The target is the bacterial toxin YafO.

Target sequence: MIRVFTSKLLVEALTPEERQALIADFKQYKAGILPAAFGKDVPYDHAFNLDVIKQEQVRHIHLAESSVGFPVLLTQMKRTSDTHLAYCRGFRNDNCYLLMAILQPNAHQLARSNQVMYQLGVMAQLFRQKF

Starting binder: NYEKELKELLEKMRKILEKFYSAFFEEDGGGSSSDDSSEVSDDDKKELKELYEQLKALAKKHGDTSPEIKLIAIFAKAGLGL

A model of the two together, with the target as the first chain:
């Protein structure tokens, strides 16, 4: 059974309805059903990424920027956007996930900010120490 | 020098925020009391609030409306429980 946690950052960024929809989509996604809102899902593993981001295996999912989602004919790897959901998986409990933040606008540029990414890395580290 | 002042301020915020992150997680089922704020003193909350106000003031003085600064301010706001 998939257990999904949200950070207070995500709560500040979303209405309750948006948060519930995101959580439901994420649970479906990890159960093997690709939601229309979800696209490319890759780790932060570039040379410029901080060691803590890589060590804690922080990943991001590209989110559709329209209410109708990504075109159904696009494969997941081709579903790209500049709005990214940063998340991580538990360390001891591989059914636990933390949804940390939505990076927008210009998510690719935000991911180059060591100030932003350090905070996400430490948050992931603490989550993964508990789970 | 704005860049230097901002960097020093953000470093202080980074260090103080680490004390708050253990209380940041909520399971989707709601009503969870995963709030373990016993590590966070009133002095720590006061320091975070002061740094948050300093960040807003510094950014306003220099006209900084970047998404980076706005996102970091949200980190502090979430830590304060606002």
């Amino acid at each position: 059974m998939i257990r999904v946690f949200t950070s207070k950052l995500l709560v500040e960024a979303l209405t309750p309805e948006e948060r519930q929809a995101l959580i439901a989509d994420f649970k479906q996604y990890k159960a093997g059903i690709l939601p229309a809102a979800f696209g490319k899902d890759v780790p932060y593993d570039h040379a410029f990424n901080l060691d803590v981001i890589k060590q804690e295996q922080v990943r991001h999912i590209h989110l559709a920027e329209s209410s109708v989602g990504f075109p159904v004919l696009l494969t997941q790897m081709k579903r790209t956007s500049d709005t990214h959901l940063a998340y991580c998986r538990g360390f001891r409990n591989d059914n636990c996930y933390l949804l940390m933040a939505i990076l927008q606008p210009n998510a690719h540029q935000l991911a180059r900010s060591n100030q932003v990414m350090y905070q996400l890395g430490v948050m992931a580290q603490l989550f993964r120490q508990k789970f | 020098n704005y860049e230097k002042e901002l960097k020093e301020l953000l470093e202080k915020m980074r260090k103080i925020l680490e004390k708050f992150y253990s209380a940041f997680f909520e399971e989707d089922g709601g009503g969870s009391s995963s709030d373990d704020s016993s590590e966070v003193s009133d002095d720590d909350k006061k320091e975070l609030k002061e740094l948050y106000e300093q960040l807003k003031a510094l950014a306003k003085k220099h006209g900084d409306t970047s998404p980076e600064i706005k996102l970091i301010a949200i980190f502090a706001k979430a830590g304060l429980g606002l």

All structures and binding outcomes here are computed predictions, not measurements.

What follows from the binder mutations F24V and L82N in loops, with I72Y in helix 3?

Prediction: The design ranks worse, so the start remains the running best. F24 had rested against target K8 and M123, while I72 and L82 only grazed YafO. Shrinking F24 may be responsible, but the new complex cannot be modelled reliably.

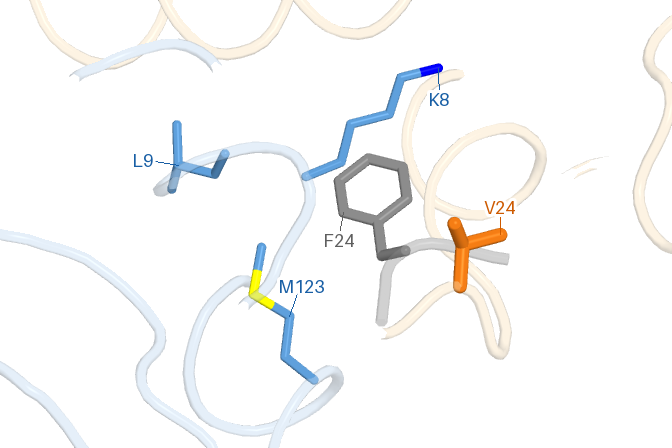
F24V beside target K8, L9 and M123, with the old side chain gray, the new one orange and target residues blue. Here and below, any dashes link polar atoms that lie close in one sampled model; the discussion ignores those that don't recur across predictions.

How does the binder fare with S22A in a loop and F25Y in its strand?

Prediction: It ranks far better and becomes the running best. Y25 keeps the ring contacts with target L98 and F127, trades M123 and L126 for F5 and F131, and hydrogen-bonds to K130, as does the binder's A22 backbone. Tyrosine plausibly suits a hydrophobic patch with a polar rim, though either mutation could contribute.

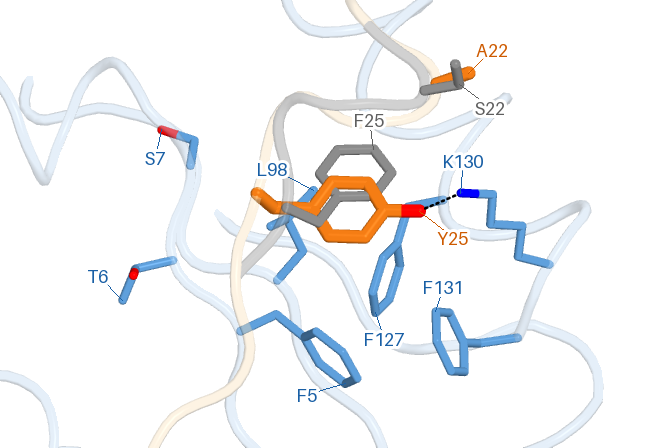
F25Y and S22A near target F5, L98, F127, K130 and F131.

What do R14Q in helix 1 and E26Y in the strand do?

Prediction: They are predicted to boost binding, and both carry forward. Q14 still touches target Y118, without the hydrogen bond. Y26 retains backbone pairing with target T6 and exchanges a salt bridge to R19 for packing against K8 and V11, perhaps a better use of that surface.

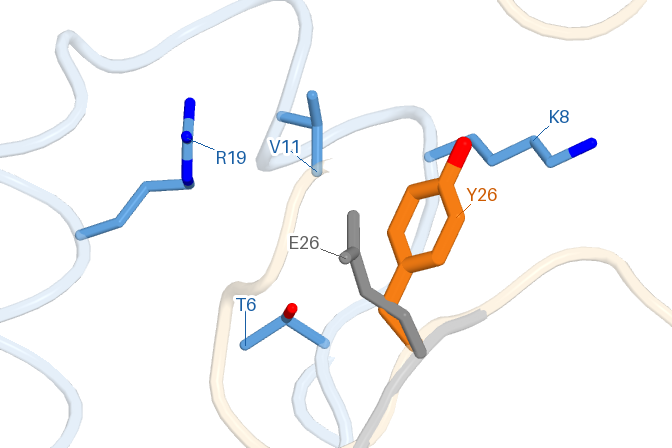
E26Y with target T6, K8, V11 and R19.

What if the loop mutation D28A joins E68D and I72Q in helix 3?

Prediction: This design ranks far worse and is dropped. Its placement on YafO is uncertain. Alanine cannot keep D28's salt bridge to target K27, and the shorter aspartate may miss E68's hydrogen bond to target S113.

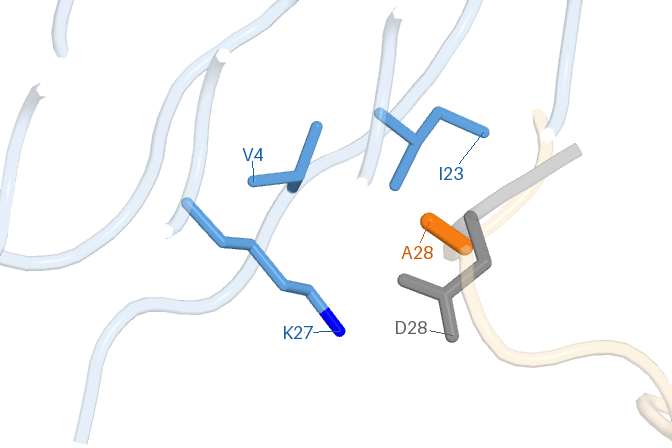
D28A near target V4, I23 and K27.

What comes of F24G together with Y25F?

Prediction: The pair ranks far worse, leaving the running best unchanged. G24 keeps the backbone bond to target K8 but has no side chain to cover K8, L9 and M123. F25 loses the hydrogen bond to target K130 and contact with F5 and F131. Both losses may matter.

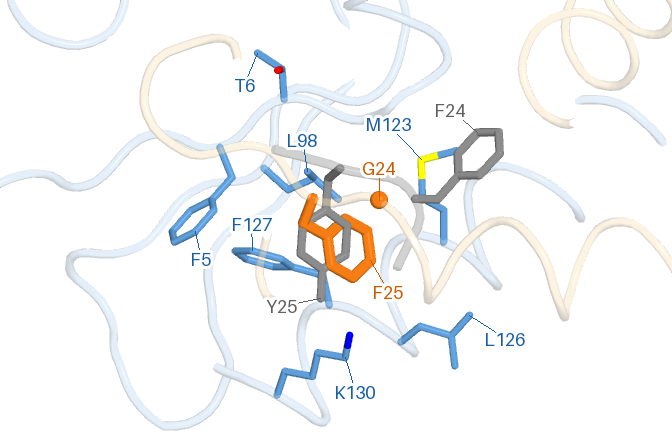
Y25F and F24G near target F5, L98, M123, F127 and K130.

How does the design respond to P67S and I72S in helix 3?

Prediction: Expected binding diminishes sharply, and neither is kept. P67 had lain against target P105, while I72 brushed target Q115 and V116. Small, polar serines may remove useful nonpolar surface, but no dependable arrangement emerges to confirm this.

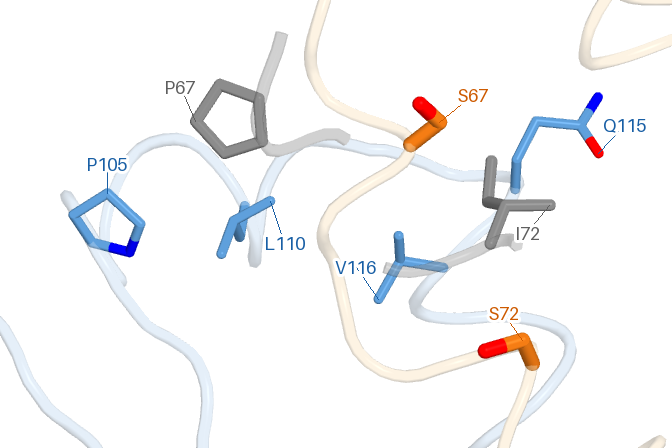
P67S and I72S, laid onto the earlier pose, near target P105, L110, Q115 and V116.

Where do E18M in helix 1 and E68N in helix 3 leave the design?

Prediction: It ranks far worse and is set aside. M18 loses the hydrogen bond to target Y118, and N68 the one to target S113. Binder Y21 also moves off target Q119 and V122, suggesting that one or both glutamates help position the helices.

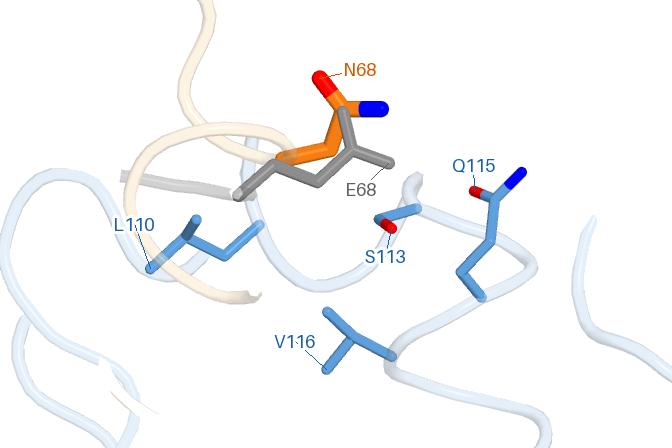
E68N beside target L110, S113, Q115 and V116.

What about E18K and Y21L in helix 1, plus Y26R?

Prediction: The ranking is about the same, so the running best stands. K18 loses target Y118 and R26 loses packing with target K8 and V11, while L21 still covers target Q119, V122 and M123. New contacts, including binder L17 with target Q119, may compensate.

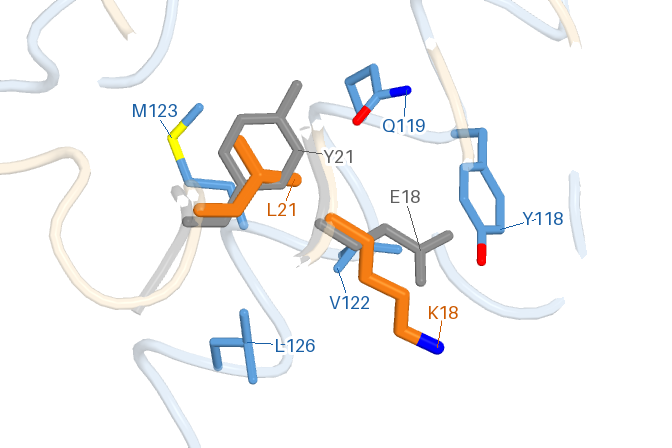
Y21L and E18K facing target Y118, Q119, V122 and M123.

What is the effect of L71I in helix 3 and the terminal L82G?

Prediction: They are predicted to diminish binding and are discarded. I71 meets target L110 and V116 just as leucine did, and position 82 still only skims target E12. The contacts do not explain this result.

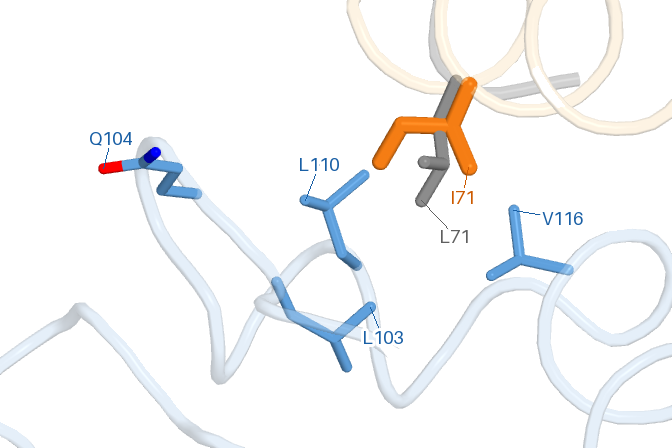
L71I near target L103, Q104, L110 and V116.

How does Y21L fare alongside the loop mutation D35S and F75M in helix 3?

Prediction: This design ranks better, and all three enter the running best. L21 gives up a hydrogen bond to target Q119 but preserves the packing. M75 keeps target L9 and Q119 while releasing L120 and M123; binder S35 makes no lasting contact. Slimmer side chains may let the helices settle, since binder Q14 and L17 now engage target Q119, and binder P67 reaches target L110.

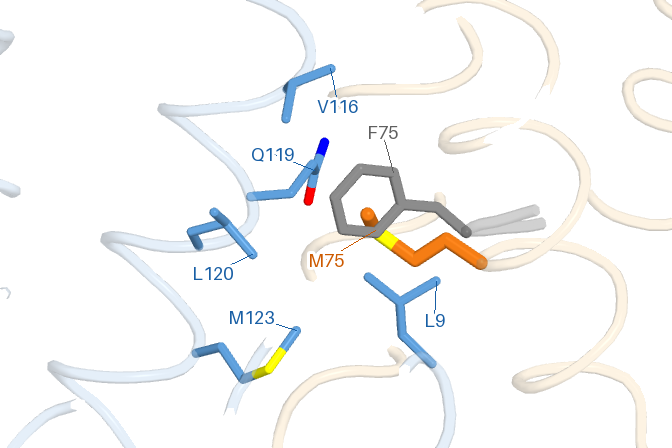
F75M among target L9, Q119, L120 and M123.

What happens with E27W in the strand and K77Y in helix 3?

Prediction: Modelled binding diminishes greatly, so neither stays. W27 lies against target R3 and F5 but forfeits the salt bridge to R3. Y77 gains contact with target E12 as binder I74 loses it. The added rings may not repay the lost charge pairing.

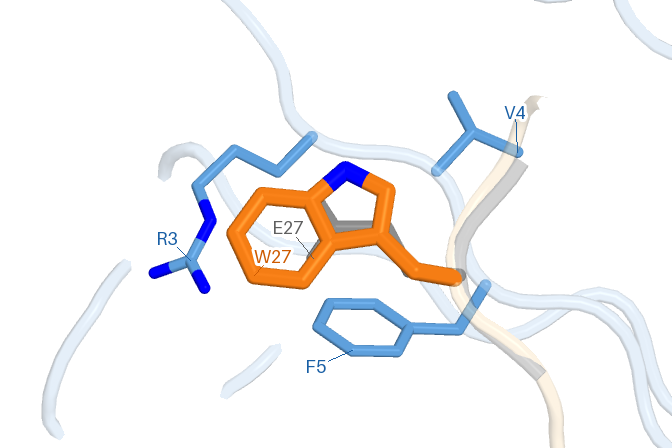
E27W beside target R3, V4 and F5.

What does D28R do when paired with A78V in helix 3?

Prediction: The design ranks about level and is not adopted. R28 loses the backbone bond to target V4 and the salt bridge to K27. Added contacts, binder V78 with target E12 and binder I72 with target Q115, may offset this.

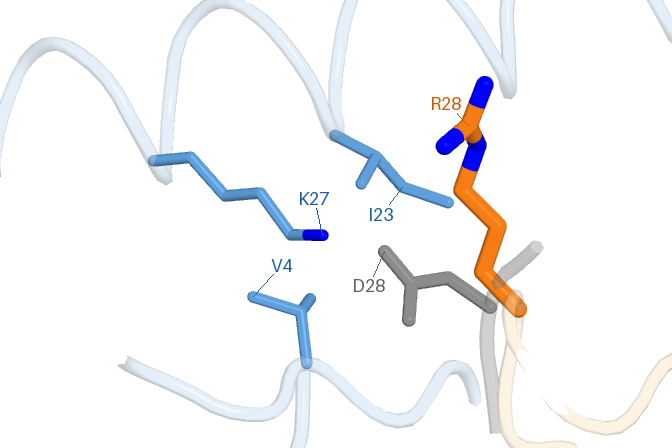
D28R near target V4, I23 and K27.

How do the neighbouring mutations L21D and A22L rank?

Prediction: Far worse, and the running best holds. D21 leaves target Q119, V122 and M123 for L126 and a salt bridge with K130. L22 moves onto target K8 and M123, while binder F24 loses target L9 and M123. A charge probably fits poorly in leucine's largely nonpolar site.

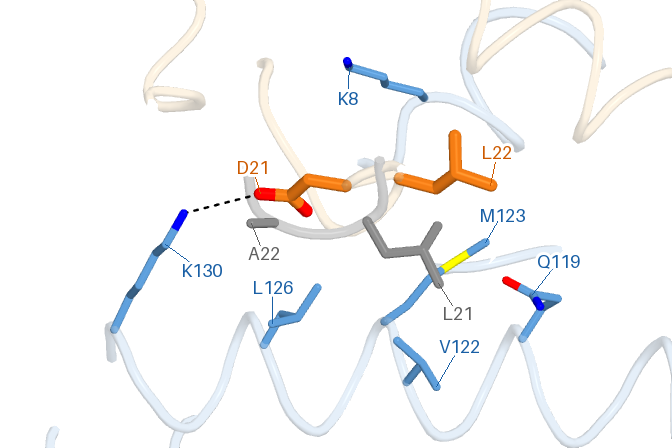
L21D and A22L with target K8, Q119, M123 and K130.

What results from F24D, E27I and D28I, in and around the strand?

Prediction: Binding is expected to diminish steeply, and all are dropped. D24 has no stable partner, the isoleucines lose the salt bridges to target R3 and K27, and binder Y25 leaves target F5, L98 and F127. The whole segment appears to lose its grip.

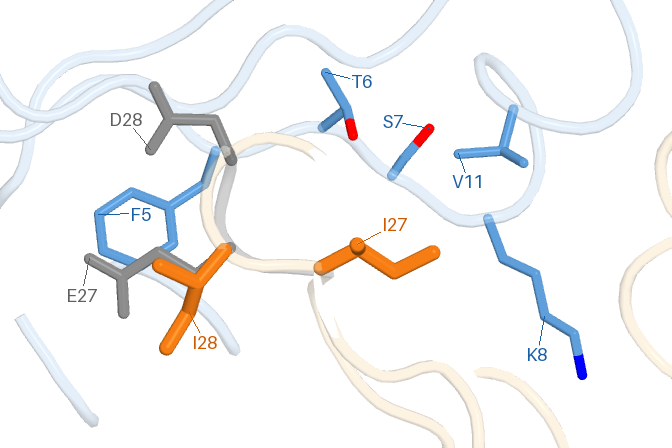
E27I and D28I near target F5, T6 and K8, with the old binder laid onto the new pose.

What if Q14L in helix 1 accompanies F24E?

Prediction: The design ranks far worse and goes no further. E24 forms a salt bridge with target K8 but abandons L9 and M123. L14 shifts from target Y118 to Q115 and Q119, and binder E18 loses its hydrogen bond to target Y118. The new charge pair seems insufficient to cover these losses.

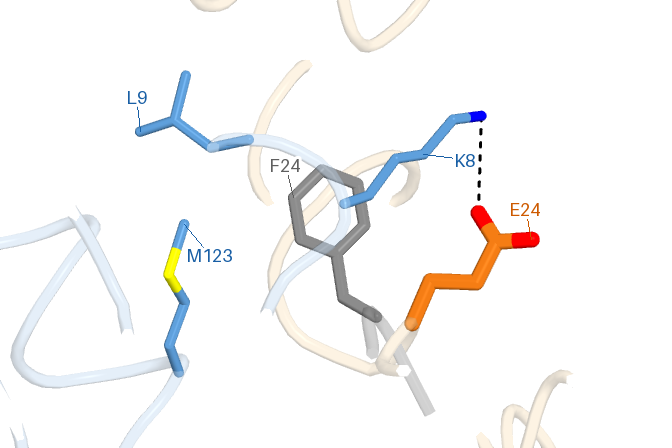
F24E beside target K8, L9 and M123.

How do Y25W and L82M compare with the running best?

Prediction: They rank about the same and are not carried forward. W25 keeps tyrosine's partners and adds target M123, L126 and K130, while M82 remains at the fringe. The patch apparently accepts a larger ring without rewarding it.

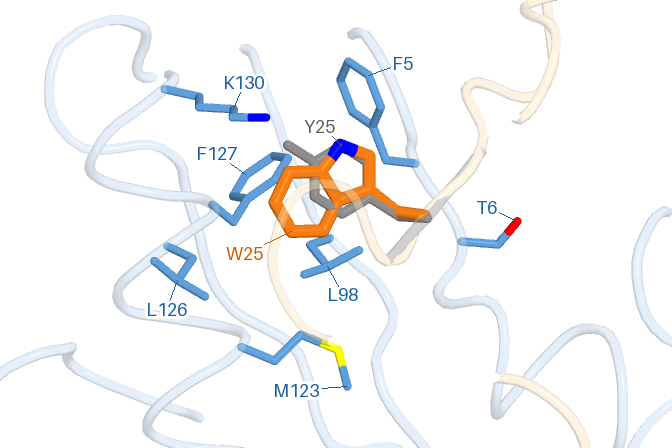
Y25W among target F5, L98, M123, L126, F127 and K130.

What follows from L10N in helix 1, the loop mutation A23Y, and Y25K?

Prediction: This combination ranks far worse and is discarded. N10 hydrogen-bonds to target Q115 and Y23 meets target K8, but the binder shifts. K25 ends up near the like-charged target R19, with binder F24 taking over target F5 and L98. The hydrophobic patch probably disfavors lysine.

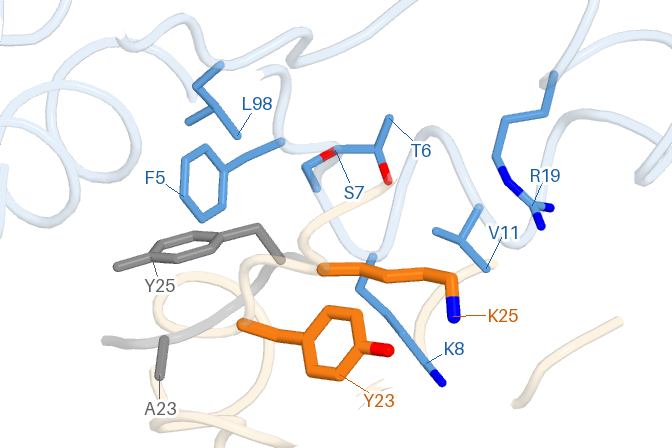
Y25K and A23Y near target F5, K8, V11, R19 and L98.

What do L10H and Y25E do?

Prediction: They are predicted to diminish binding greatly, and neither is retained. H10 adds a hydrogen bond to target Q119. The binder shifts again as E25 leaves the hydrophobic patch for a salt bridge with target R19. Since both charges fare poorly, losing the ring is the likely common cause.

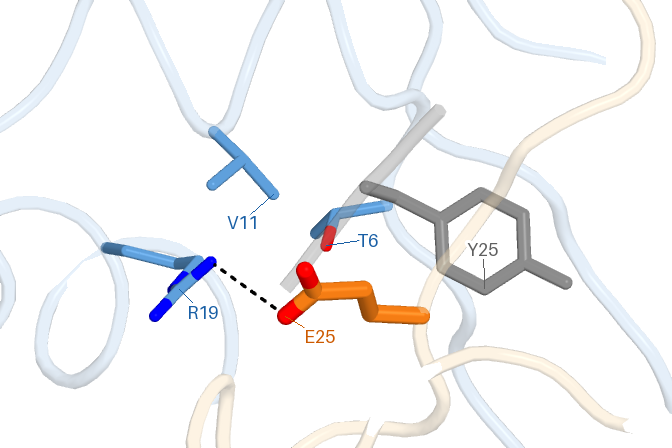
Y25E near target T6, V11 and R19, with the old binder laid onto the new pose.

The best design overall carries R14Q, Y21L, S22A, F25Y, E26Y, D35S and F75M, and ranks far better than the start.

Final binder: NYEKELKELLEKMQKILEKFLAAFYYEDGGGSSSSDSSEVSDDDKKELKELYEQLKALAKKHGDTSPEIKLIAIMAKAGLGL

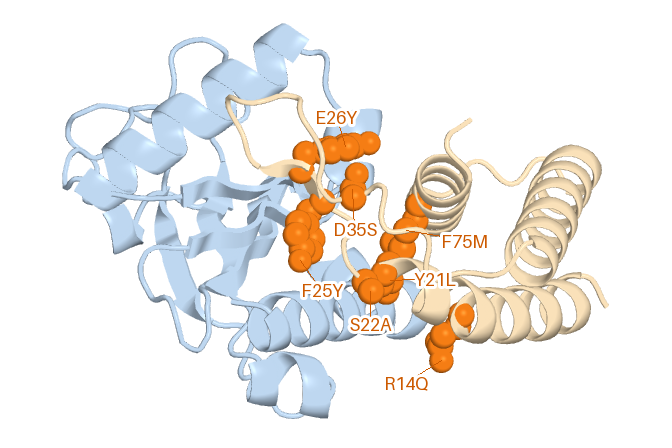
The final complex, with the target pale blue, the binder pale orange and side chains that differ from the start as orange spheres.

The predictions favor a binder strand that pairs with YafO's backbone along V4, T6 and K8, supported by aromatic side chains. Binder F24 covers target K8, L9 and M123; Y25, or a tryptophan, fills the target patch of F5, L98, F127 and F131; and Y26 lies over target V11. Acidic binder residues 27 and 28 meet target R3 and K27, though the latter pairing appears replaceable.

On the binder's helices, the predictions favor leucine at 21 and 71, methionine at 75, and nonpolar P67 and I72, with glutamates at 18 and 68 to hydrogen-bond to target Y118 and S113. They disfavor small or acidic residues at 24, either charge at 25, and aspartate at 21, although each was tested only alongside other mutations. A new salt bridge is unlikely to help if it costs the central hydrophobic packing.